# Fitting a minibinder to a strand edge of universal stress protein

An exposed β-strand edge poses a mixed chemical problem. Its backbone offers hydrogen bonds, the nonpolar side chains around it invite burial, and the charged groups nearby are costly to take out of water unless they find partners. A 73-residue minibinder faced such a site on a universal stress protein.

Target sequence: MCILVGLDGSEQSFKALRFALEEGKLRGKKVVAIHSLFGGDKTDMEDIERGEKILEEAKKIAEEYGVEFETHLLIRGKSPGEDIVEFAEEIEAELIVLGMRRRSLVEEIVLGKAAKFVVVKAKQPVVLVK

Starting binder: MSAAAARVFRREAERSGRSDFGVPEVSPDTILVLNLDGKWYLLDIDDDGRAYLTVYDLATDKVTRQEIDLDDQ

Backbone model:
Amino acid sequence: MCILVGLDGSEQSFKALRFALEEGKLRGKKVVAIHSLFGGDKTDMEDIERGEKILEEAKKIAEEYGVEFETHLLIRGKSPGEDIVEFAEEIEAELIVLGMRRRSLVEEIVLGKAAKFVVVKAKQPVVLVK
Amino acid sequence: MSAAAARVFRREAERSGRSDFGVPEVSPDTILVLNLDGKWYLLDIDDDGRAYLTVYDLATDKVTRQEIDLDDQ
């Protein structure tokens, strides 16, 4: 079993990556990072190149931790939230880690579209990194 | 410090018939979320170091939030 992290290229998603890597090191577990693109006419070459750069940066960061690490650029006709939930099941992830741009407030939880989908649908625990 | 928080989520997961064996420690930089039986259980720590459990019932759109004592056994 492994730890899955979703990366969108934001500073918060890279903080999430570092949390996942530290957790993987503590538990002796593999860390898997993904970036999700829909594909077709919704995805152009700039999107693909950006996704590749995100994952290359993730590989560089992971070298600091000494943890078994993989990356996947997923282009499967799915939203990022769908890809995260479905891929977590496919790889039998035990934990999902995502970045969060805003803290939850007492009266209201404000989540991005992907994070909201994941927390509603995932069977695994989800960590949102601030 | 977050061991009490992990016990809360494990207890709720066991009550629902799920095995929850990988819950990480909670810190001021994280929010831990578990979706059980149509409810979100959110555990977060505010800037003053106080821990809160928020329960959102997705079917009724009702929410409760309460401070919890992480040292309480």
């Amino acid at each position: 079993m492994c730890i899955l992290v979703g990366l969108d290229g934001s500073e918060q998603s890279f903080k999430a990556l570092r949390f996942a890597l530290e957790e993987g090191k503590l538990r002796g577990k593999k860390v898997v990072a993904i970036h999700s693109l829909f594909g077709g006419d919704k995805t152009d070459m700039e999107d693909i190149e950006r996704g590749e750069k995100i994952l290359e940066e993730a590989k560089k960061i992971a070298e600091e931790y000494g943890v078994e690490f993989e990356t996947h650029l997923l282009i499967r006709g799915k939203s990022p939230g769908e890809d995260i939930v479905e891929f977590a099941e496919e790889i039998e992830a035990e934990l999902i880690v995502l970045g969060m741009r805003r803290r939850s407030l007492v009266e209201e939880i404000v989540l991005g579209k992907a994070a909201k989908f994941v927390v509603v649908k995932a069977k695994q625990p989800v960590v949102l990194v601030k | 410090m977050s061991a009490a928080a992990a016990r809360v989520f494990r207890r709720e997961a066991e009550r629902s018939g799920r095995s929850d064996f990988g819950v990480p420690e909670v810190s001021p930089d994280t929010i831990l979320v578990l979706n059980l039986d149509g409810k979100w259980y959110l555990l977060d720590i505010d800037d003053d170091g106080r821990a809160y459990l928020t329960v959102y019932d997705l079917a009724t759109d009702k929410v409760t939030r309460q401070e919890i004592d992480l040292d309480d056994q």

All structures and shifts in binding described here came from computation, not experiment.

At the start, the binder's first strand paired with the target's last, with backbone hydrogen bonds from binder I31 and V33 to target L128 and V126. The preceding binder loop and the second strand added contacts. Each candidate was made from the template, meaning the best design so far, and compared with it.

## E25->R

Binder E25, in the loop before the first strand, had no lasting contact with the target. With arginine there, predicted affinity rose, and the candidate became the template.

R25 formed salt bridges with target E22 and E23, made a backbone hydrogen bond to E23, and lay against F19, E23 and L26. Reversing the charge probably suited this acidic stretch of helix, while arginine's long stem covered nonpolar surface.

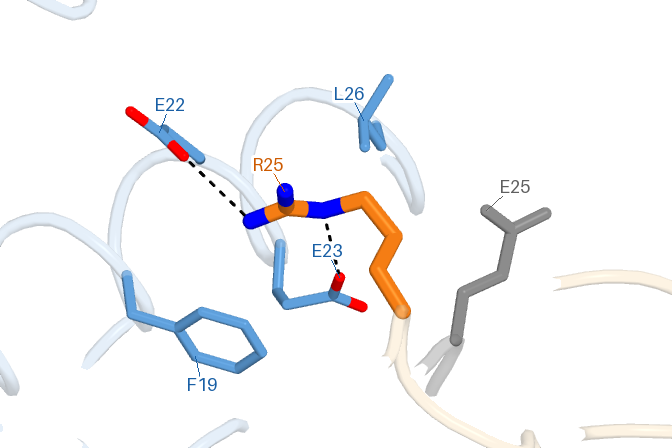
E25->R beside target F19, E22, E23 and L26, with the old side chain gray, the new one orange and target residues blue. These views use one predicted model apiece and draw its polar contacts as dashes; the description keeps to bonds found in a majority of the models.

## L32->F

In the binder's first strand, L32 only grazed target P125, V126 and V127. Phenylalanine lowered predicted affinity, so leucine stayed.

The candidate could not be placed reliably on the target, leaving no contacts to explain the drop. A rigid ring may have been awkward beside the paired strands.

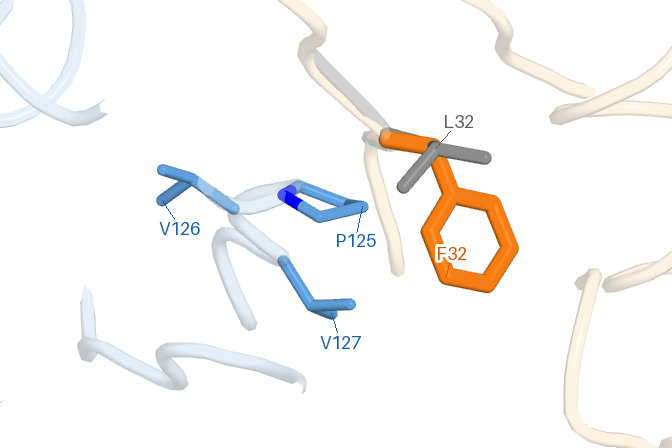
L32->F with target P125, V126 and V127.

## R18->L/I31->V

Binder loop residue R18 had no persistent contact in this template, while strand residue I31 touched target M100, I109 and K130. Predicted affinity was essentially unchanged by the pair, and neither mutation was kept.

L18 met target P125. V31 preserved the backbone bond to L128 but lost the side-chain packing. Elsewhere, binder F21 reached target K29 and binder R25 left target L26. Gains and losses may have cancelled.

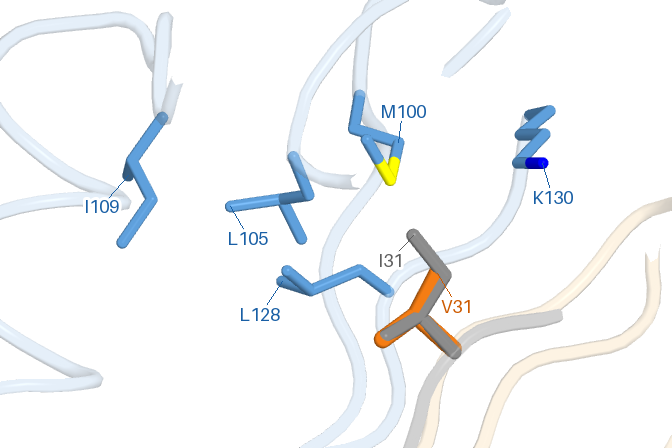
I31->V with target M100, L105, I109, L128 and K130.

## N35->D/L42->Y

Binder N35, on the first strand, hydrogen-bonded to the backbone of target V119 and V120, and L42, on the second, rested against target I109. Predicted affinity fell sharply, and the template stood.

No dependable binding mode emerged. Aspartate cannot donate hydrogen bonds to backbone carbonyls as asparagine can, and tyrosine may have fitted poorly against I109, but either mutation could have been responsible.

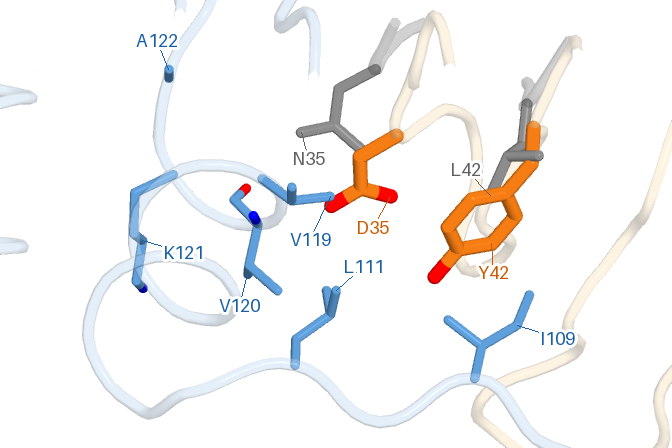
N35->D/L42->Y with target I109, L111 and V119 through A122.

## V63->T

V63 sat on the binder's fourth strand without a steady target partner. Threonine left predicted affinity about where it was and was not adopted.

T63 stayed out of the interface too, which probably explained the indifference. Binder N35 gained a hydrogen bond to the backbone of target A122, while binder R25 lost its packing against target E23.

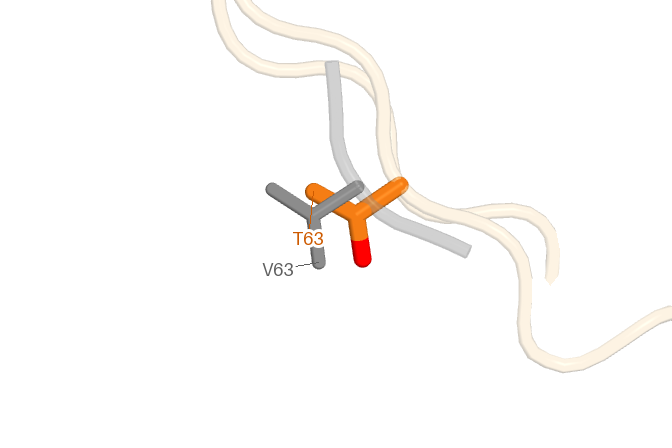
V63->T, with no target residue near enough to draw.

## G22->Y

Binder G22, in the loop, made a backbone hydrogen bond to target R27. Predicted affinity increased with tyrosine, which was carried forward.

Y22 hydrogen-bonded to target E23 and nestled among E23, R27, E94 and L95, while binder W40 picked up target I109. Tyrosine plausibly suited this mixed surface by offering a ring to its hydrocarbon portions and a hydroxyl to its polar groups.

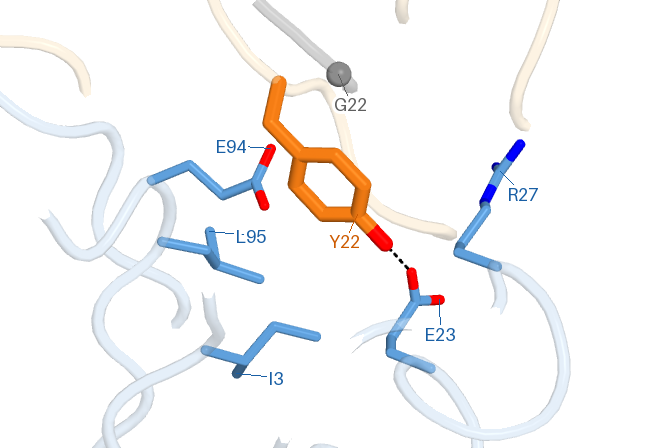
G22->Y with target I3, E23, R27, E94 and L95.

## Y22->P

Proline then replaced binder Y22, the partner of target E23, R27, E94 and L95. The result was a decrease in predicted affinity, and tyrosine remained.

P22 still touched R27 and E94, but not E23 or L95. Its small ring apparently lacked the reach and hydrogen bonding of tyrosine.

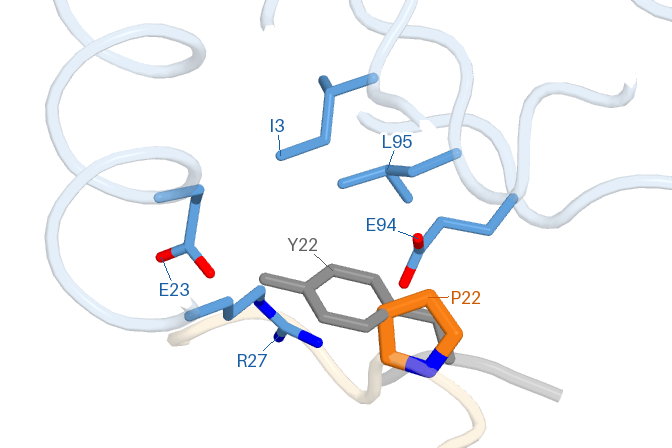
Y22->P with target I3, E23, R27, E94 and L95.

## P24->S

Binder P24, further along the loop, sat against target L95 and V127. Serine brought predicted affinity down and was discarded.

S24 touched target F19 instead, and binder W40 lost target I109. Proline likely supplied both nonpolar surface and a restrained backbone, neither of which serine could match.

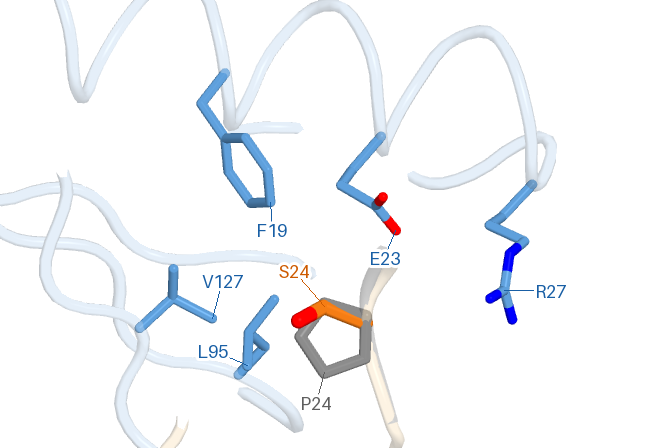
P24->S with target F19, E23, R27, L95 and V127.

## I31->W/L32->F

On the binder's pairing strand, I31 contacted target M100 and K130, and L32 skimmed P125 through V127. When both became aromatic, predicted affinity decreased, so the template was retained.

W31 kept the earlier contacts and added packing against target I109 and L128, while F32 met P125. These contacts did not explain the loss. L32->F had been unfavorable alone, so the effect of tryptophan itself remained uncertain.

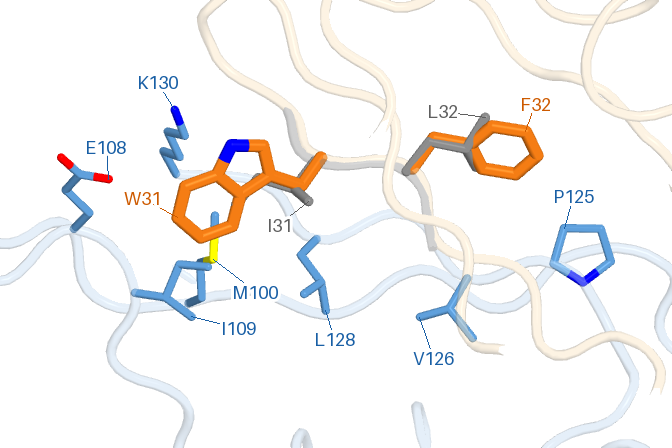
I31->W/L32->F with target residues including M100, I109, P125, L128 and K130.

## P28->A

Binder loop residue P28 hydrogen-bonded through its backbone to target K130. Alanine made no appreciable difference to predicted affinity and was not kept.

A28 made the same bond, although binder W40 slipped off target I109. Unlike P24, this proline seemed to contribute little through its ring.

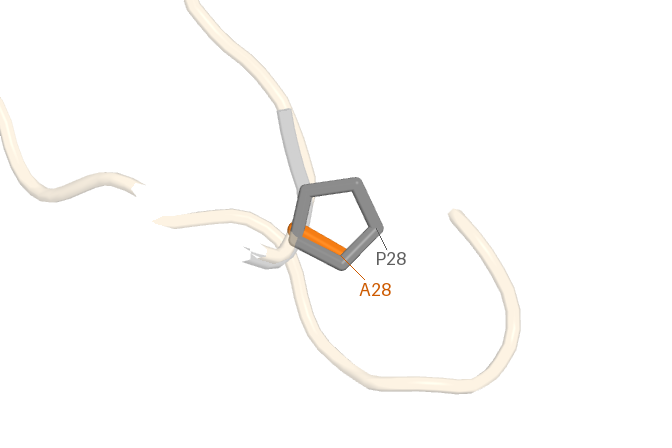
P28->A, with no target residue within drawing range.

## D29->Q

Next in the binder loop, D29 shared a backbone-to-backbone hydrogen bond with target K130. Predicted affinity held level with glutamine, and the template kept aspartate.

Q29 preserved that bond, suggesting that main-chain position mattered more here than negative charge.

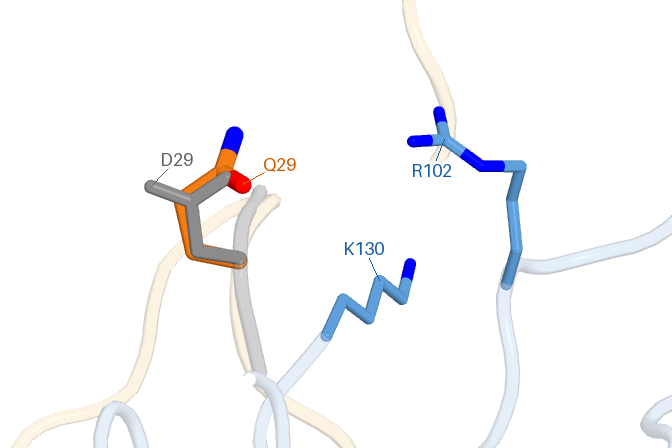
D29->Q with target R102 and K130.

## V33->E/L34->K

Binder V33 touched target V119 and paired with the backbone of V126, while its strand neighbor L34 leaned on target P125. Charging both positions produced a steep fall in predicted affinity, and both mutations were dropped.

The modelled complex had no trustworthy arrangement. Burying charges against nonpolar residues probably cost too much lost hydration, though the two effects could not be separated.

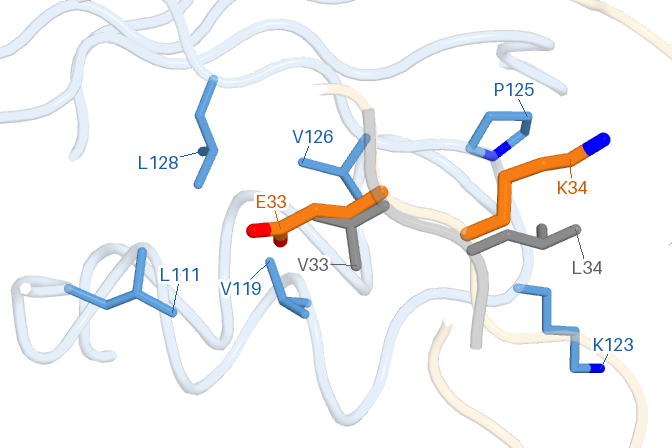
V33->E/L34->K with target L111, V119, K123, P125, V126 and L128.

## R65->Y

R65, on the binder's fourth strand, just brushed target L105. With tyrosine, predicted affinity hardly moved, and the template stayed the same.

Y65 found no stable partner. Binder D44 and I45 engaged target K130, while binder R18 and W40 let go of target K123 and I109, respectively. The position appeared peripheral.

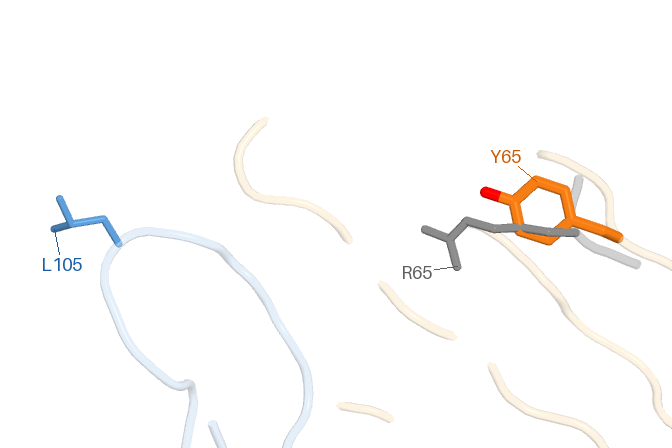
R65->Y with target L105.

## L32->M/L42->Y

Binder L32 made only glancing contact with the target's last strand, whereas binder L42 lay against target L105 and I109. Predicted affinity fell for this candidate, and both leucines stayed.

M32 reached target P125, but Y42 held no steady contact and binder W40 lost I109. Weaker packing around I109 was a plausible cause. Both candidates containing L42->Y fared poorly, although it was never tested alone.

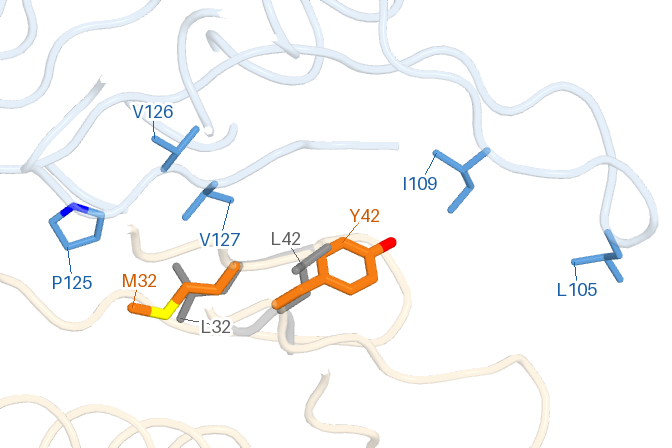
L32->M/L42->Y with target L105, I109, P125, V126 and V127.

## W40->L

W40, on the binder's second strand, touched target I109 in this template. Leucine raised predicted affinity and entered the template.

L40 settled against V119 and V120 on a target helix. Tryptophan had touched those valines in the starting design, but its contacts had shifted between candidates. The smaller aliphatic side chain may have fitted them more comfortably.

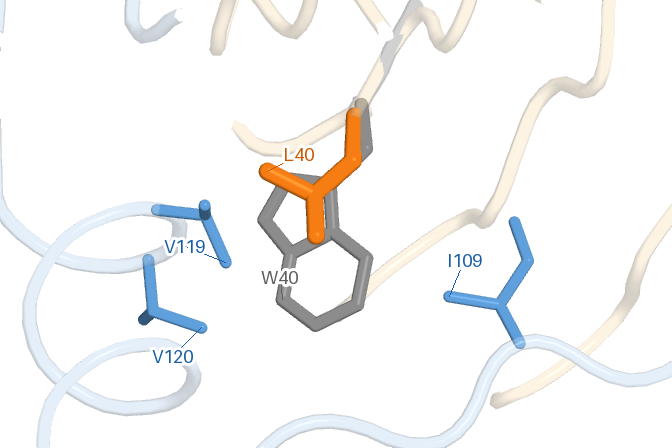
W40->L with target I109, V119 and V120.

## P24->S with L40 in place

In the updated template, binder P24 contacted target F19, L95 and V127. Predicted affinity again decreased with serine, so proline was retained.

This time S24 had no consistent contact, and binder R25 lost target L26. Seeing the penalty in two backgrounds supported the idea that proline helped seat the loop.

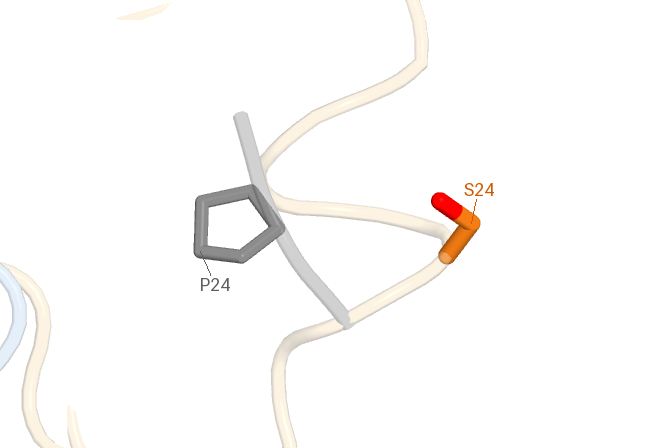
P24->S, with the old binder overlaid on the new pose and no target residue close enough to draw.

## F21->V/T30->I

Binder loop residue F21 rested on target P125, and T30, in the first strand, touched target F19 and V127. Together the mutations increased predicted affinity, and both were carried forward.

V21 kept P125, while I30 added target V129 to threonine's contacts. Binder D44 gained a salt bridge to target K130, although binder V23 lost its bond to target R27 and binder P24 left F19 and V127. Isoleucine plausibly matched the nonpolar patch better, but neither mutation was isolated.

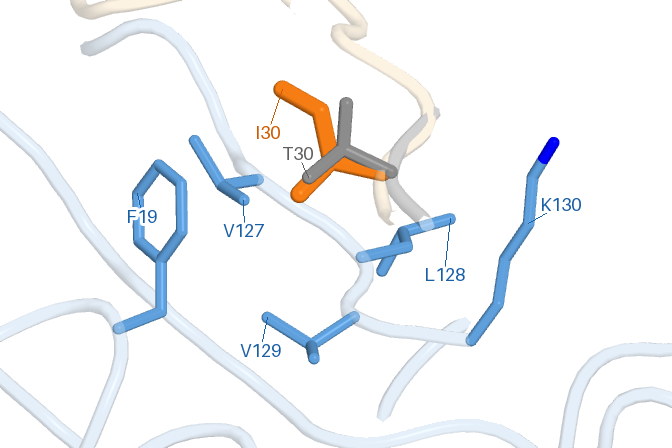
T30->I with target F19 and V127 through K130.

## Y22->G

Binder Y22 now hydrogen-bonded to target E23 and lay against E23, K29, E94 and L95. On returning it to glycine, predicted affinity fell, and tyrosine was kept.

G22 offered only its backbone bond to target R27, and binder R25 lost its salt bridge with target E22. Tyrosine may therefore have steadied neighboring contacts besides making its own.

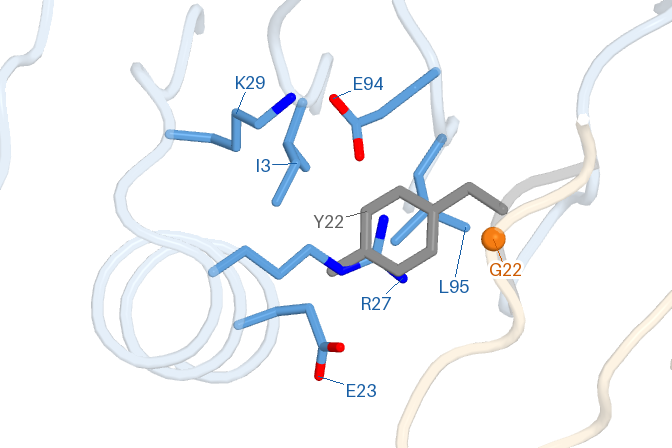
Y22->G with target I3, E23, R27, K29, E94 and L95.

## V23->I/P24->S

In the binder loop, V23 scarcely reached target R27, while P24 pressed against target E23 and L95. A large decrease in predicted affinity followed, and the candidate was set aside.

I23 remained marginal, and S24 made only faint contacts. Binder Y22 also lost target E23, including the hydrogen bond, and K29. Removing proline probably loosened the loop again, though the larger penalty could have reflected isoleucine or the changed template.

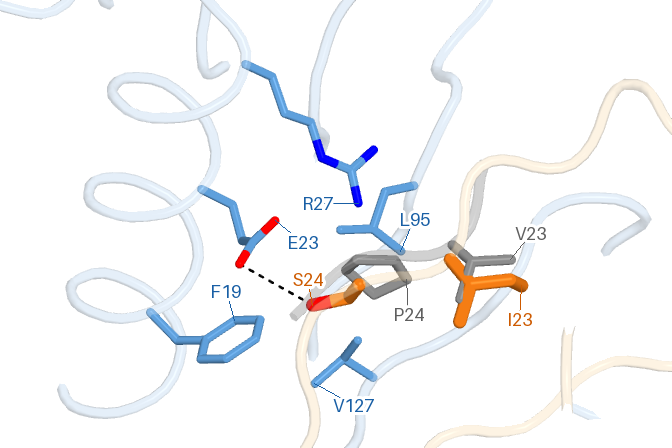
V23->I/P24->S with target F19, E23, R27, L95 and V127.

## The final design: F21->V/G22->Y/E25->R/T30->I/W40->L

The best design carried five mutations. Its predicted affinity was far above that of the start, and its interface was modelled with confidence.

Final binder: MSAAAARVFRREAERSGRSDVYVPRVSPDIILVLNLDGKLYLLDIDDDGRAYLTVYDLATDKVTRQEIDLDDQ

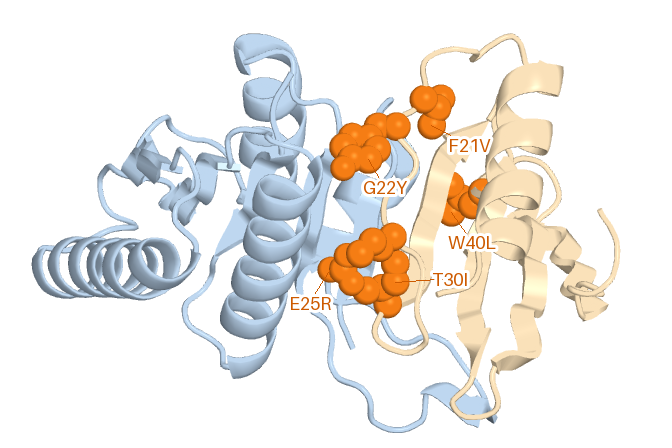
The final complex, with the target pale blue, the binder pale orange and the mutated side chains as orange spheres.

## What this target wanted

The predictions favored a paired strand surrounded by nonpolar side chains. Binder I31 and V33 bonded to the backbone of target L128 and V126, binder I30 covered target F19, V127 and V129, and binder V21 and L34 met target P125. At target V119 and V120, leucine was preferred to tryptophan at binder position 40, with N35 supplying a hydrogen bond nearby.

In the binder loop, they favored tyrosine at 22 for packing and hydrogen bonding, proline at 24 against target L95, and arginine at 25 opposite target E22 and E23. Single mutations supported each choice. The substitutions tried at binder positions 28, 29, 63 and 65 mattered little.

The predictions argued against glycine or proline at binder position 22, serine at 24 and phenylalanine at 32. With less certainty about individual blame, they also disfavored charges at 33 and 34, aspartate at 35 and tyrosine at 42. Extra bulk alone was no guide: the favored side chains were aliphatic over the target's nonpolar patches, and polar or charged where a partner lay within reach.